Designing a nanobody against a Capnocytophaga plasmid stabilisation system protein

The target is a plasmid stabilisation system protein from Capnocytophaga.

Target sequence: MIHRQAEIDLEEIVVYYNKIRENLGFEVYEEIYSYIQEIKSRPFSFRKEIEQVRVCFTKRFHFGIYFLIVEELSKIWIIGAINAKEDPNKLLRRLTIINIPQK

Starting nanobody, numbered sequentially along its chain: EVQLLESGGGEVQPGGSLRLSCAASGFPFGGSRLSWYRQAPGKQREWVSTILTGVLLFYAESVKGRFTISRDNAKNTLYLQMSSLRAEDTAVYYCATKRMFETPNSDPSEMYWGQGTLVTVKP

Structure prediction before any mutation:
């Protein structure tokens, strides 16, 4: 399950990197997508970054994939794909937009 | 083996429409990057459109608003709906794939190409 804001992240990544080099954005997307499959297969293997939000970092392009575990549905919720080094405030802004379960 | 077979090309008047199809086999269709390229006589092959896993669709500026890429995973078929066709759209159209689940960083030399289908927009 991918939040609409995370879909927008992915669209922006593809557009941005394709402007730098032909097809580069597709390569970035494909790496992120492969790590989303890793998250789906072993969601608890990834550390919490802030409150219940967990992160998986990609190795080649250094994106943080931020997600929640929705235990009642045995599913994950991808809430962001954010460059680890260039916009640290983007995660915090993202958290103000989405409704994260509070306990 | 990977096979890509384009069809649906032909002659059309300016402003007309065509739908191209690409029948695919020999790879995990739903997990692969699927693209259309075209090559006009005397020109380099150029990118037209790409559909990624999920709902992400991308188009070259020259075709935005006129072309729509889609796929039917049940039929292993990629489509390109072309409308408002212009003389400059005359080209051989190729479908191409790079299998997404093989590795996230697959060598670009491993792209697979169809034979192409000719689209001619009459003057």
């Amino acid at each position: 399950m991918i939040h609409r804001q995370a879909e927008i992240d992915l669209e922006e990544i593809v557009v941005y990197y394709n402007k730098i080099r032909e097809n580069l954005g597709f390569e970035v997307y494909e790496e992120i997508y492969s790590y989303i499959q890793e998250i789906k297969s072993r969601p608890f293997s990834f550390r919490k970054e802030i409150e219940q939000v967990r992160v998986c970092f990609t190795k080649r392009f250094h994106f943080g994939i931020y997600f929640l575990i929705v235990e009642e549905l045995s599913k994950i919720w991808i809430i962001g794909a954010i460059n680890a080094k260039e916009d640290p405030n983007k995660l915090l802004r993202r958290l103000t937009i989405i409704n994260i379960p509070q306990k | 083996e990977v096979q890509l077979l384009e069809s649906g090309g032909g002659e059309v008047q300016p402003g007309g429409s065509l739908r191209l199809s690409c029948a695919a086999s020999g790879f995990p269709f739903g997990g692969s990057r699927l693209s259309w390229y075209r090559q006009a006589p005397g020109k380099q092959r150029e990118w037209v459109s790409t559909i990624l896993t999920g709902v992400l669709l991308f188009y070259a500026e020259s075709v935005k608003g006129r072309f729509t890429i889609s796929r039917d995973n049940a039929k292993n078929t990629l489509y390109l709906q072309m409308s408002s066709l212009r003389a400059e759209d005359t080209a051989v159209y190729y479908c191409a794939t790079k299998r997404m689940f093989e590795t996230p960083n697959s060598d670009p030399s491993e792209m697979y190409w169809g034979q192409g289908t000719l689209v001619t927009v009459k003057p």

All structures and changes in binding described here are computed predictions, and none has been confirmed by measurement.

Problem. Determine whether the N105R mutant, altered in the binder's CDR3 loop, retains, exceeds or falls short of the predicted binding of the starting design.

Solution. It retains it. Neither the neutral asparagine nor the longer, positively charged arginine makes a lasting contact with the target, so the added charge appears to find no partner. The starting design remains the baseline, the design on which new mutants are built.

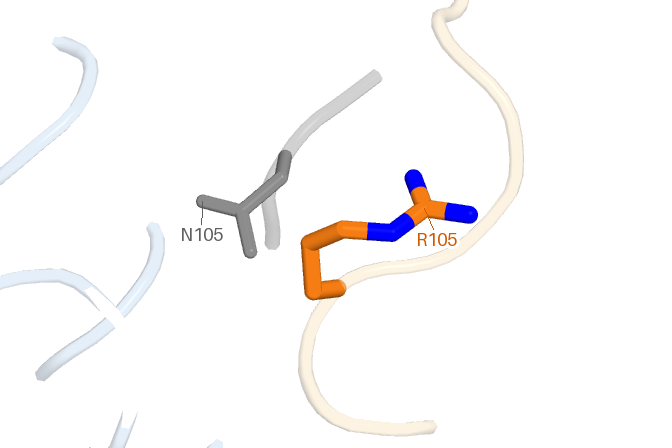
N105R, with the old binder laid onto the new pose, the old side chain gray and the new one orange; target residues, blue in other close-ups, are too distant to be drawn. The close-ups each come from a single predicted structure, whose polar contacts are dashed; a bond that most other predictions lack is treated as absent in the text.

Problem. Explain how L52K, in CDR2, changes predicted binding to the target.

Solution. It erodes predicted binding severely. The leucine rests against the target's aromatic F26 and Y29, whereas the lysine mutant cannot be placed on the target with confidence. Burying a charge between these rings is probably costly.

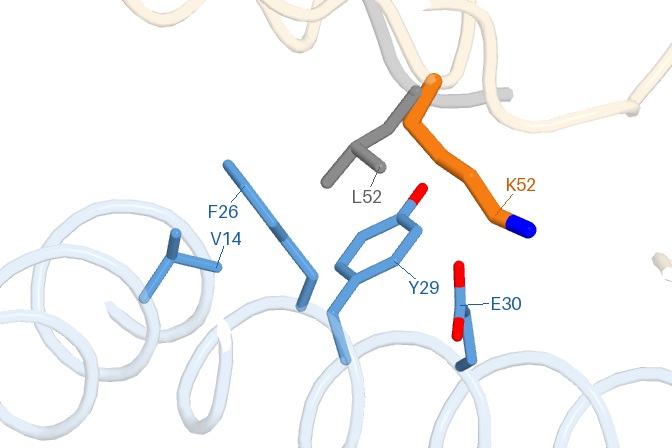
L52K laid onto the earlier design's pose, with target V14, F26, Y29 and E30.

Problem. If L52V/T53E goes into CDR2, is the modelled complex more or less stable?

Solution. Less stable, as modelled. In the baseline, L52 lies against target F26 and Y29, while T53 leans on target Y33 and forms a backbone hydrogen bond to Y29. The mutant has no reliable pose. The shorter valine may leave a gap, or glutamate may be repelled by this acidic surface, but the two effects cannot be separated.

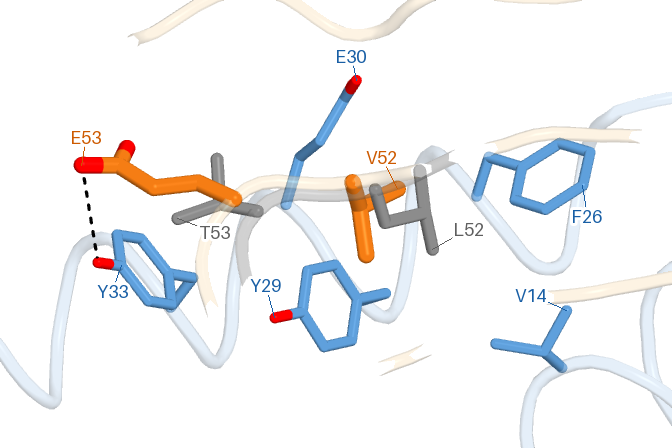
L52V/T53E beside target V14, F26, Y29, E30 and Y33.

Problem. Does F101S/N105Y, in CDR3, retain, exceed or fall short of the baseline's predicted binding?

Solution. It retains it. Position 101 has no lasting target contact as either phenylalanine or serine, and the new tyrosine only grazes target E30. The binder's framework residue Y37 gains a hydrogen bond to target N23, but with no clear overall benefit the pair is not carried forward.

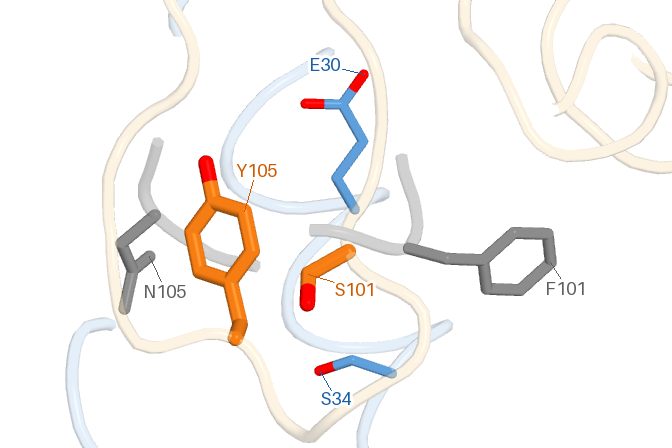
F101S/N105Y near target E30 and S34, with the old binder laid onto the new pose.

Problem. How is T50N, in CDR2, expected to change binding?

Solution. It sharply erodes predicted binding. The threonine sits against target F26, and with asparagine no dependable pose emerges. Asparagine trades a compact, methyl-bearing side chain for a polar amide, which plausibly suits the aromatic ring less well.

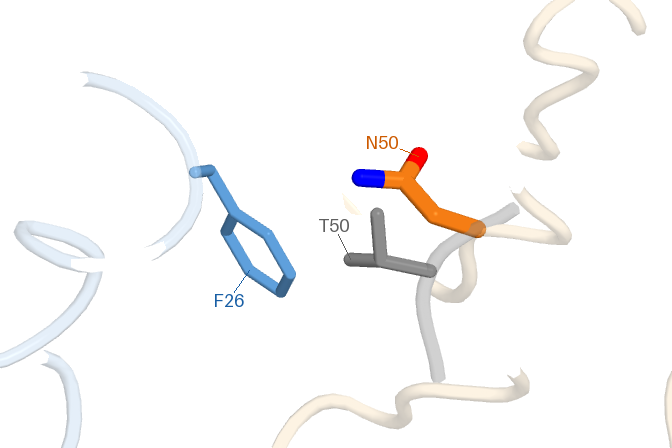
T50N beside target F26.

Problem. With L34N/V55S, in CDR1 and CDR2 respectively, is the predicted complex more or less stable?

Solution. Far more stable in the prediction, and this mutant becomes the baseline. Binder position 34 makes no steady contact before or after, and serine at 55 gives up the valine's faint touch on target E7.

The gains appear elsewhere. Binder T53 adds a second hydrogen bond to target Y29, F58 reaches target V15, and K98 settles against target E30. The replacements may let the loops seat themselves better, though neither can be credited alone.

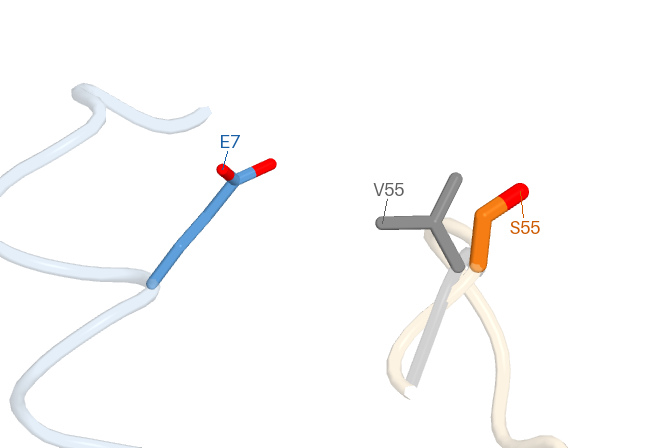
V55S beside target E7.

Problem. Determine whether F101R, in CDR3, retains, exceeds or falls short of the predicted binding of the new baseline.

Solution. It exceeds it, and F101R joins L34N/V55S in the baseline. The phenylalanine only brushes target Y33 and S34, while arginine extends these light contacts to E30, E31 and Q37. Binder Y37 also gains a hydrogen bond to target N23. A positive charge near two glutamates is a plausible advantage, although the arginine forms no defined salt bridge.

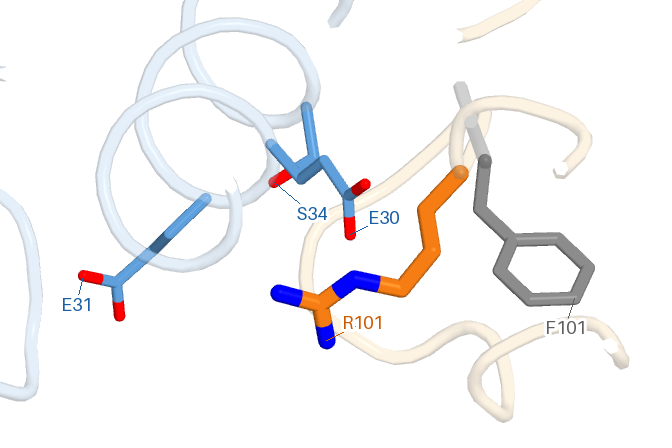
F101R with target E30, E31 and S34.

Problem. Explain briefly what M100F/S109A, in CDR3, does to predicted binding.

Solution. It erodes predicted binding greatly. Methionine lies across target Y29, E30 and Y33, but phenylalanine shifts to Y33 and S34. Binder position 109 has no steady contact either way. Although L56 picks up target L10, the second hydrogen bond from T53 to target Y29 disappears, as does the packing of F58 with target V15 and of K98 with target E30. The rigid ring may unseat its neighbours, but S109A could contribute.

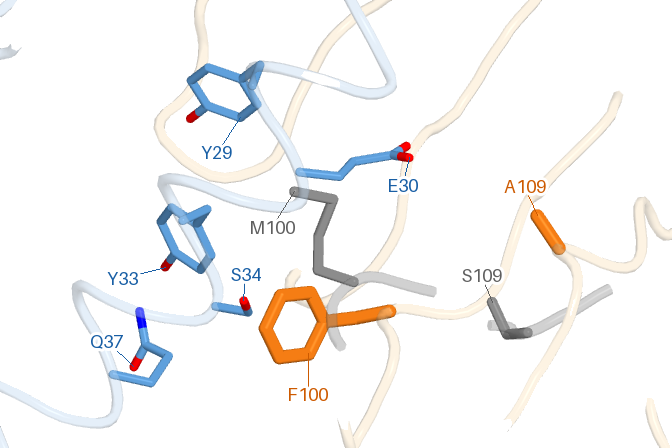
M100F/S109A with target Y29, E30, Y33, S34 and Q37.

Problem. If T50F goes into the binder, is the computed complex more or less stable?

Solution. Much less stable, by computation. Threonine fits against target F26, while the phenylalanine mutant cannot be positioned reliably. Two aromatic rings can pack well when they have space, and this site probably offers too little.

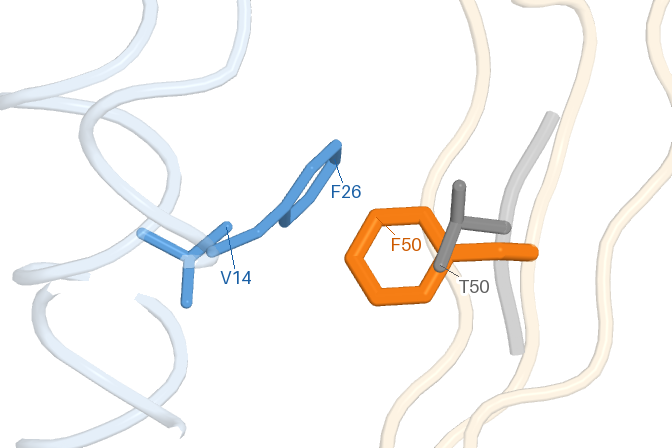
T50F beside target V14 and F26.

Problem. Does M100L retain, exceed or fall short of the baseline's predicted binding?

Solution. It retains it. Leucine keeps the methionine's contacts with target E30 and Y33 but no longer reaches Y29. Elsewhere, binder L56 gains target L10, and binder Y37 loses its hydrogen bond to target N23. Another nonpolar side chain of similar size seems to serve here, but the baseline keeps methionine.

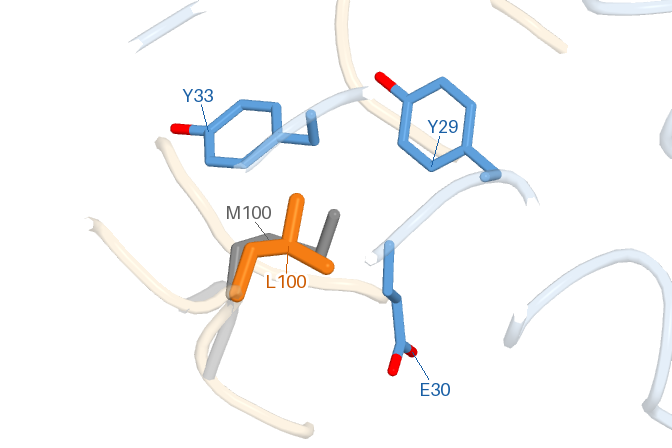
M100L with target Y29, E30 and Y33.

Problem. How does P104G, in CDR3, change modelled binding?

Solution. It erodes modelled binding heavily. Proline nestles against target S34, Y35 and E38, and glycine holds none of them. Binder T53 loses both hydrogen bonds to target Y29, and binder Y37 loses its bond to target N23, while G54 gains a backbone bond to Y29. Proline probably supplies both a packing surface and loop stiffness that flexible glycine lacks.

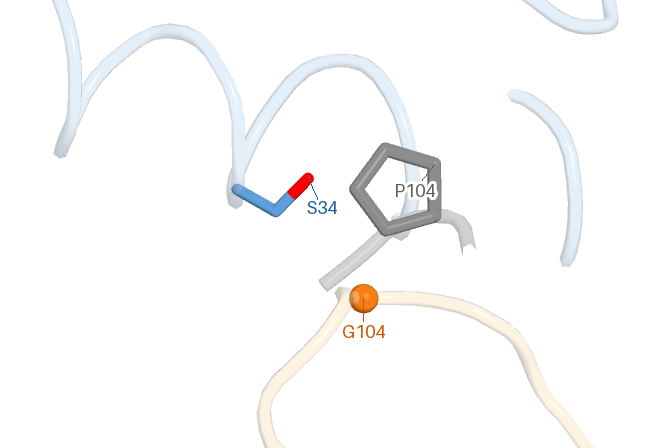
P104G near target S34, with the old binder laid onto the new pose.

Problem. With G30S/M100F, in CDR1 and CDR3, is the complex expected to be more or less stable?

Solution. It is expected to be less stable. Binder position 30 has no lasting contact as glycine or serine. At 100, phenylalanine leaves the methionine's partners Y29 and E30 and lies on target Y33, S34 and Q37. Binder T53, F58 and K98 lose the same contacts as in M100F/S109A. The repetition points toward phenylalanine as the cause, although neither mutant tests it alone.

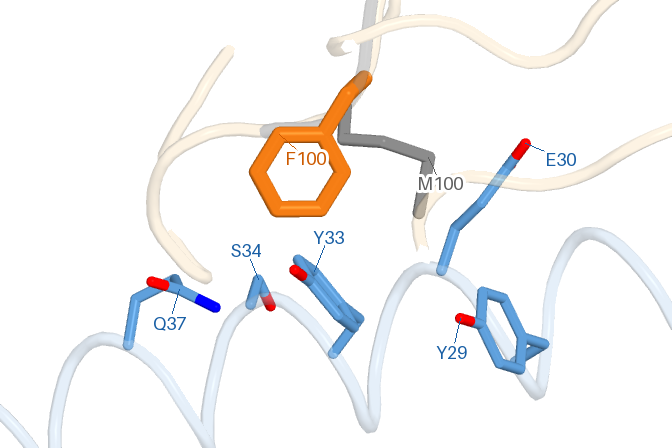
M100F among target Y29, E30, Y33, S34 and Q37.

Problem. Determine whether T103L, in CDR3, retains, exceeds or falls short of the baseline's predicted binding.

Solution. It falls short. Threonine skims target S34 and E38, whereas leucine finds no steady partner. Binder T53 loses its second hydrogen bond to target Y29, and K98 stops packing against target E30. A purely nonpolar side chain may be a poor match for this polar edge of the site.

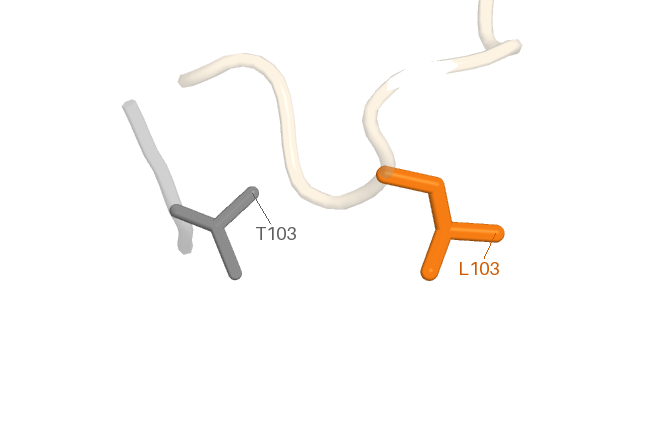
T103L, with the old binder laid onto the new pose and no target residue near enough to draw.

Problem. Explain how L56H, in CDR2, changes predicted binding.

Solution. It erodes predicted binding. Leucine rests on target E11 and Y29. Histidine keeps E11, adds L10 and hydrogen-bonds to E7, but leaves Y29, and binder K98 loses its packing with target E30. The new polar bond apparently does not repay the lost nonpolar contact with the tyrosine.

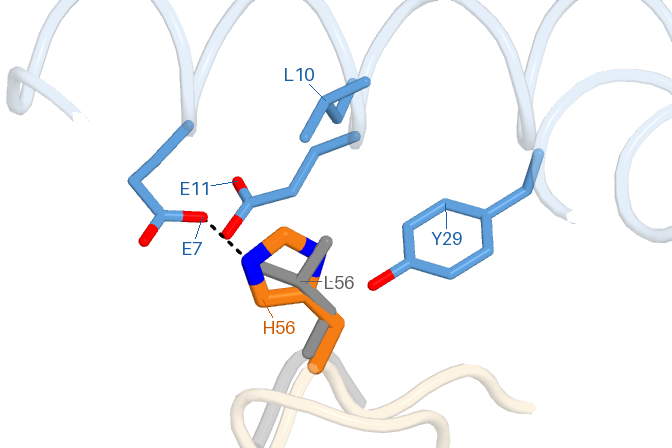
L56H with target E7, L10, E11 and Y29.

Problem. If E102P/S109A goes into CDR3, is the modelled complex more or less stable?

Solution. Less stable in the model. The glutamate's slight contacts with target S34 and Q37 vanish with proline, and position 109 again has no steady partner. Such small differences do not explain the result. Proline may restrict the loop awkwardly, but S109A cannot be excluded.

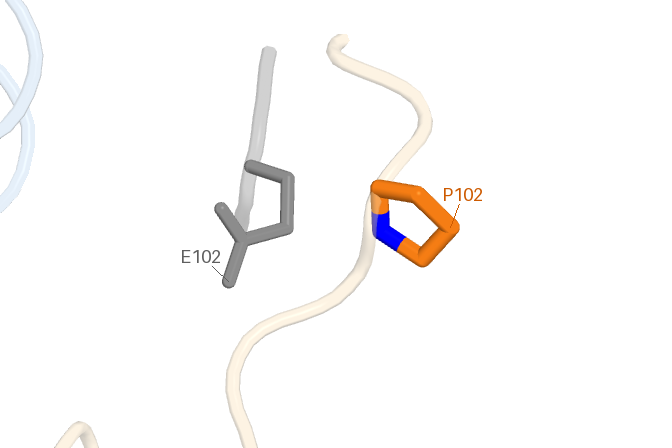
E102P, with the old binder laid onto the new pose and no target residue within drawing range.

Problem. Does T103H retain, exceed or fall short of the baseline's predicted binding?

Solution. It retains it. In place of the threonine's glancing contacts with target S34 and E38, histidine makes a hydrogen bond to E38. Set beside T103L, this suggests that polarity suits the position. The extra bond brings no clear advantage, so threonine stays.

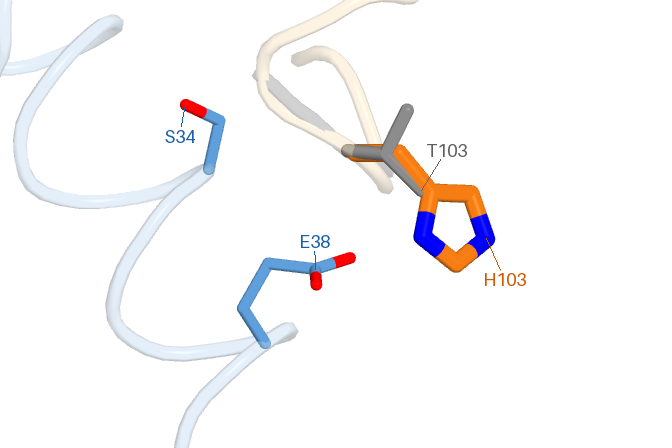
T103H beside target S34 and E38.

Problem. What is T53L, in CDR2, expected to do to binding?

Solution. It is expected to erode binding. Threonine makes two hydrogen bonds to target Y29 and rests against Y33, while leucine merely lies against Y29. Binder L56 gains contact with target E7, and binder Y37 loses its bond to target N23. The small, hydroxyl-bearing residue probably allows a bonding arrangement that leucine cannot reproduce.

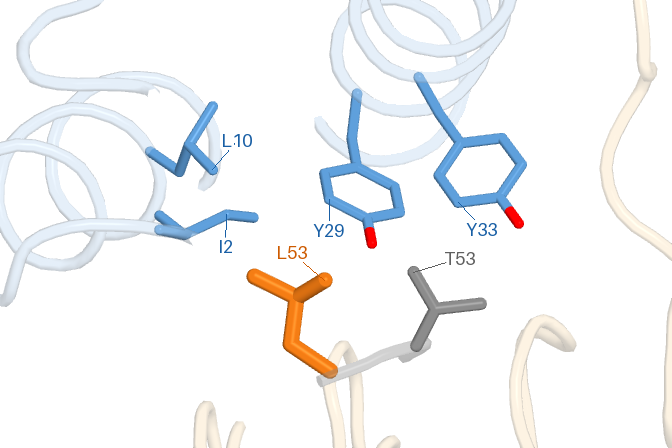
T53L with target I2, L10, Y29 and Y33.

Problem. With T50I in the binder, is the predicted complex more or less stable?

Solution. Far less stable, as predicted. Isoleucine still meets target F26, as threonine does. However, binder Y37 loses its hydrogen bond to target N23, and F58 and K98 lose their packing with target V15 and E30, respectively. Asparagine, phenylalanine and isoleucine differ in chemistry but are all larger than threonine, so limited room could explain all three results.

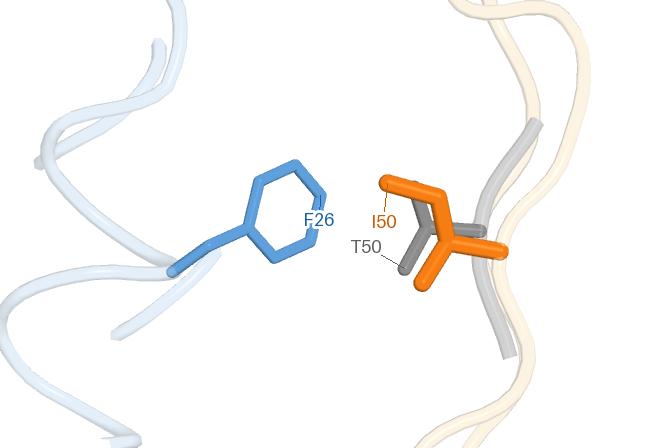
T50I beside target F26.

Problem. Determine whether P28T/G31T, in CDR1, retains, exceeds or falls short of the baseline's predicted binding.

Solution. It retains it. Binder position 28 has no lasting contact in either form, and threonine at 31 just reaches target Y33, where glycine has no steady contact. This stretch seems peripheral to the interface, and the pair is not kept.

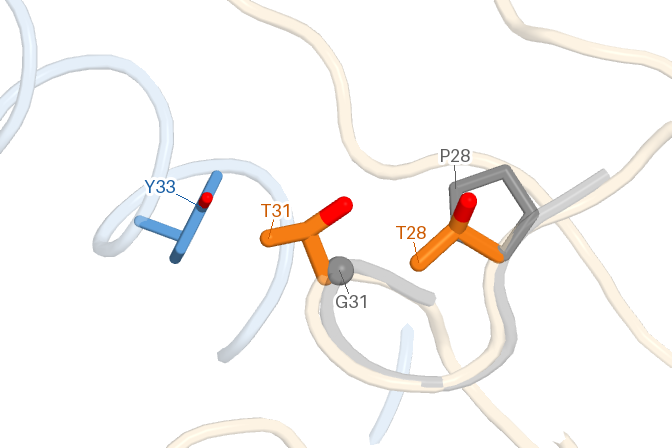
P28T/G31T with target Y33.

The best design overall carries L34N/V55S/F101R. It is predicted to bind far better than the starting nanobody, and its interface is modelled with moderate confidence.

Final sequence: EVQLLESGGGEVQPGGSLRLSCAASGFPFGGSRNSWYRQAPGKQREWVSTILTGSLLFYAESVKGRFTISRDNAKNTLYLQMSSLRAEDTAVYYCATKRMRETPNSDPSEMYWGQGTLVTVKP

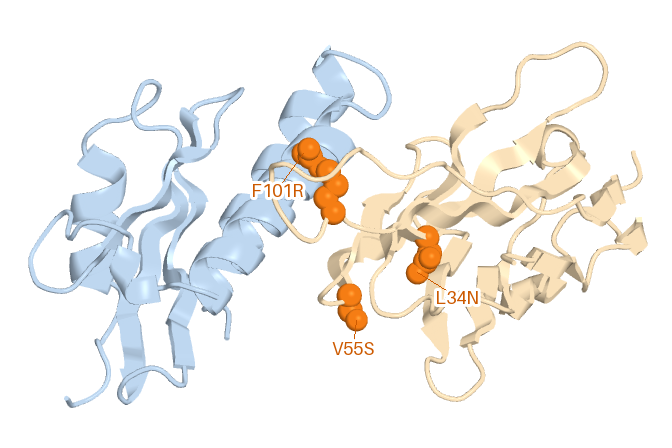
The whole final complex, with the target pale blue, the binder pale orange and the side chains of L34N/V55S/F101R as orange spheres.

The predictions favor a binder that covers the target's helical aromatic residues F26, Y29 and Y33 while meeting the acidic E30 with positive charge. Binder R33, W47, T50, L52 and F58 surround target F26, and F58 extends to target E11, V14 and V15. Position 50 does best with compact threonine, 52 and 56 with nonpolar leucines against target Y29, and 53 with a threonine that hydrogen-bonds to that tyrosine. Binder R33 and K98 form salt bridges with target E30, and binder Y37 bonds to target N23.

In CDR3, the predictions favor methionine or leucine at 100, arginine at 101, a polar residue at 103 and proline at 104. They also favor keeping N34 and S55 together, although neither holds the target directly. They argue against extra bulk at 50, a charge at 52, leucine at 53 or 103, histidine at 56, glycine at 104 and probably an aromatic ring at 100. A new hydrogen bond at the edge is expected to be worth little if it costs packing at the aromatic centre.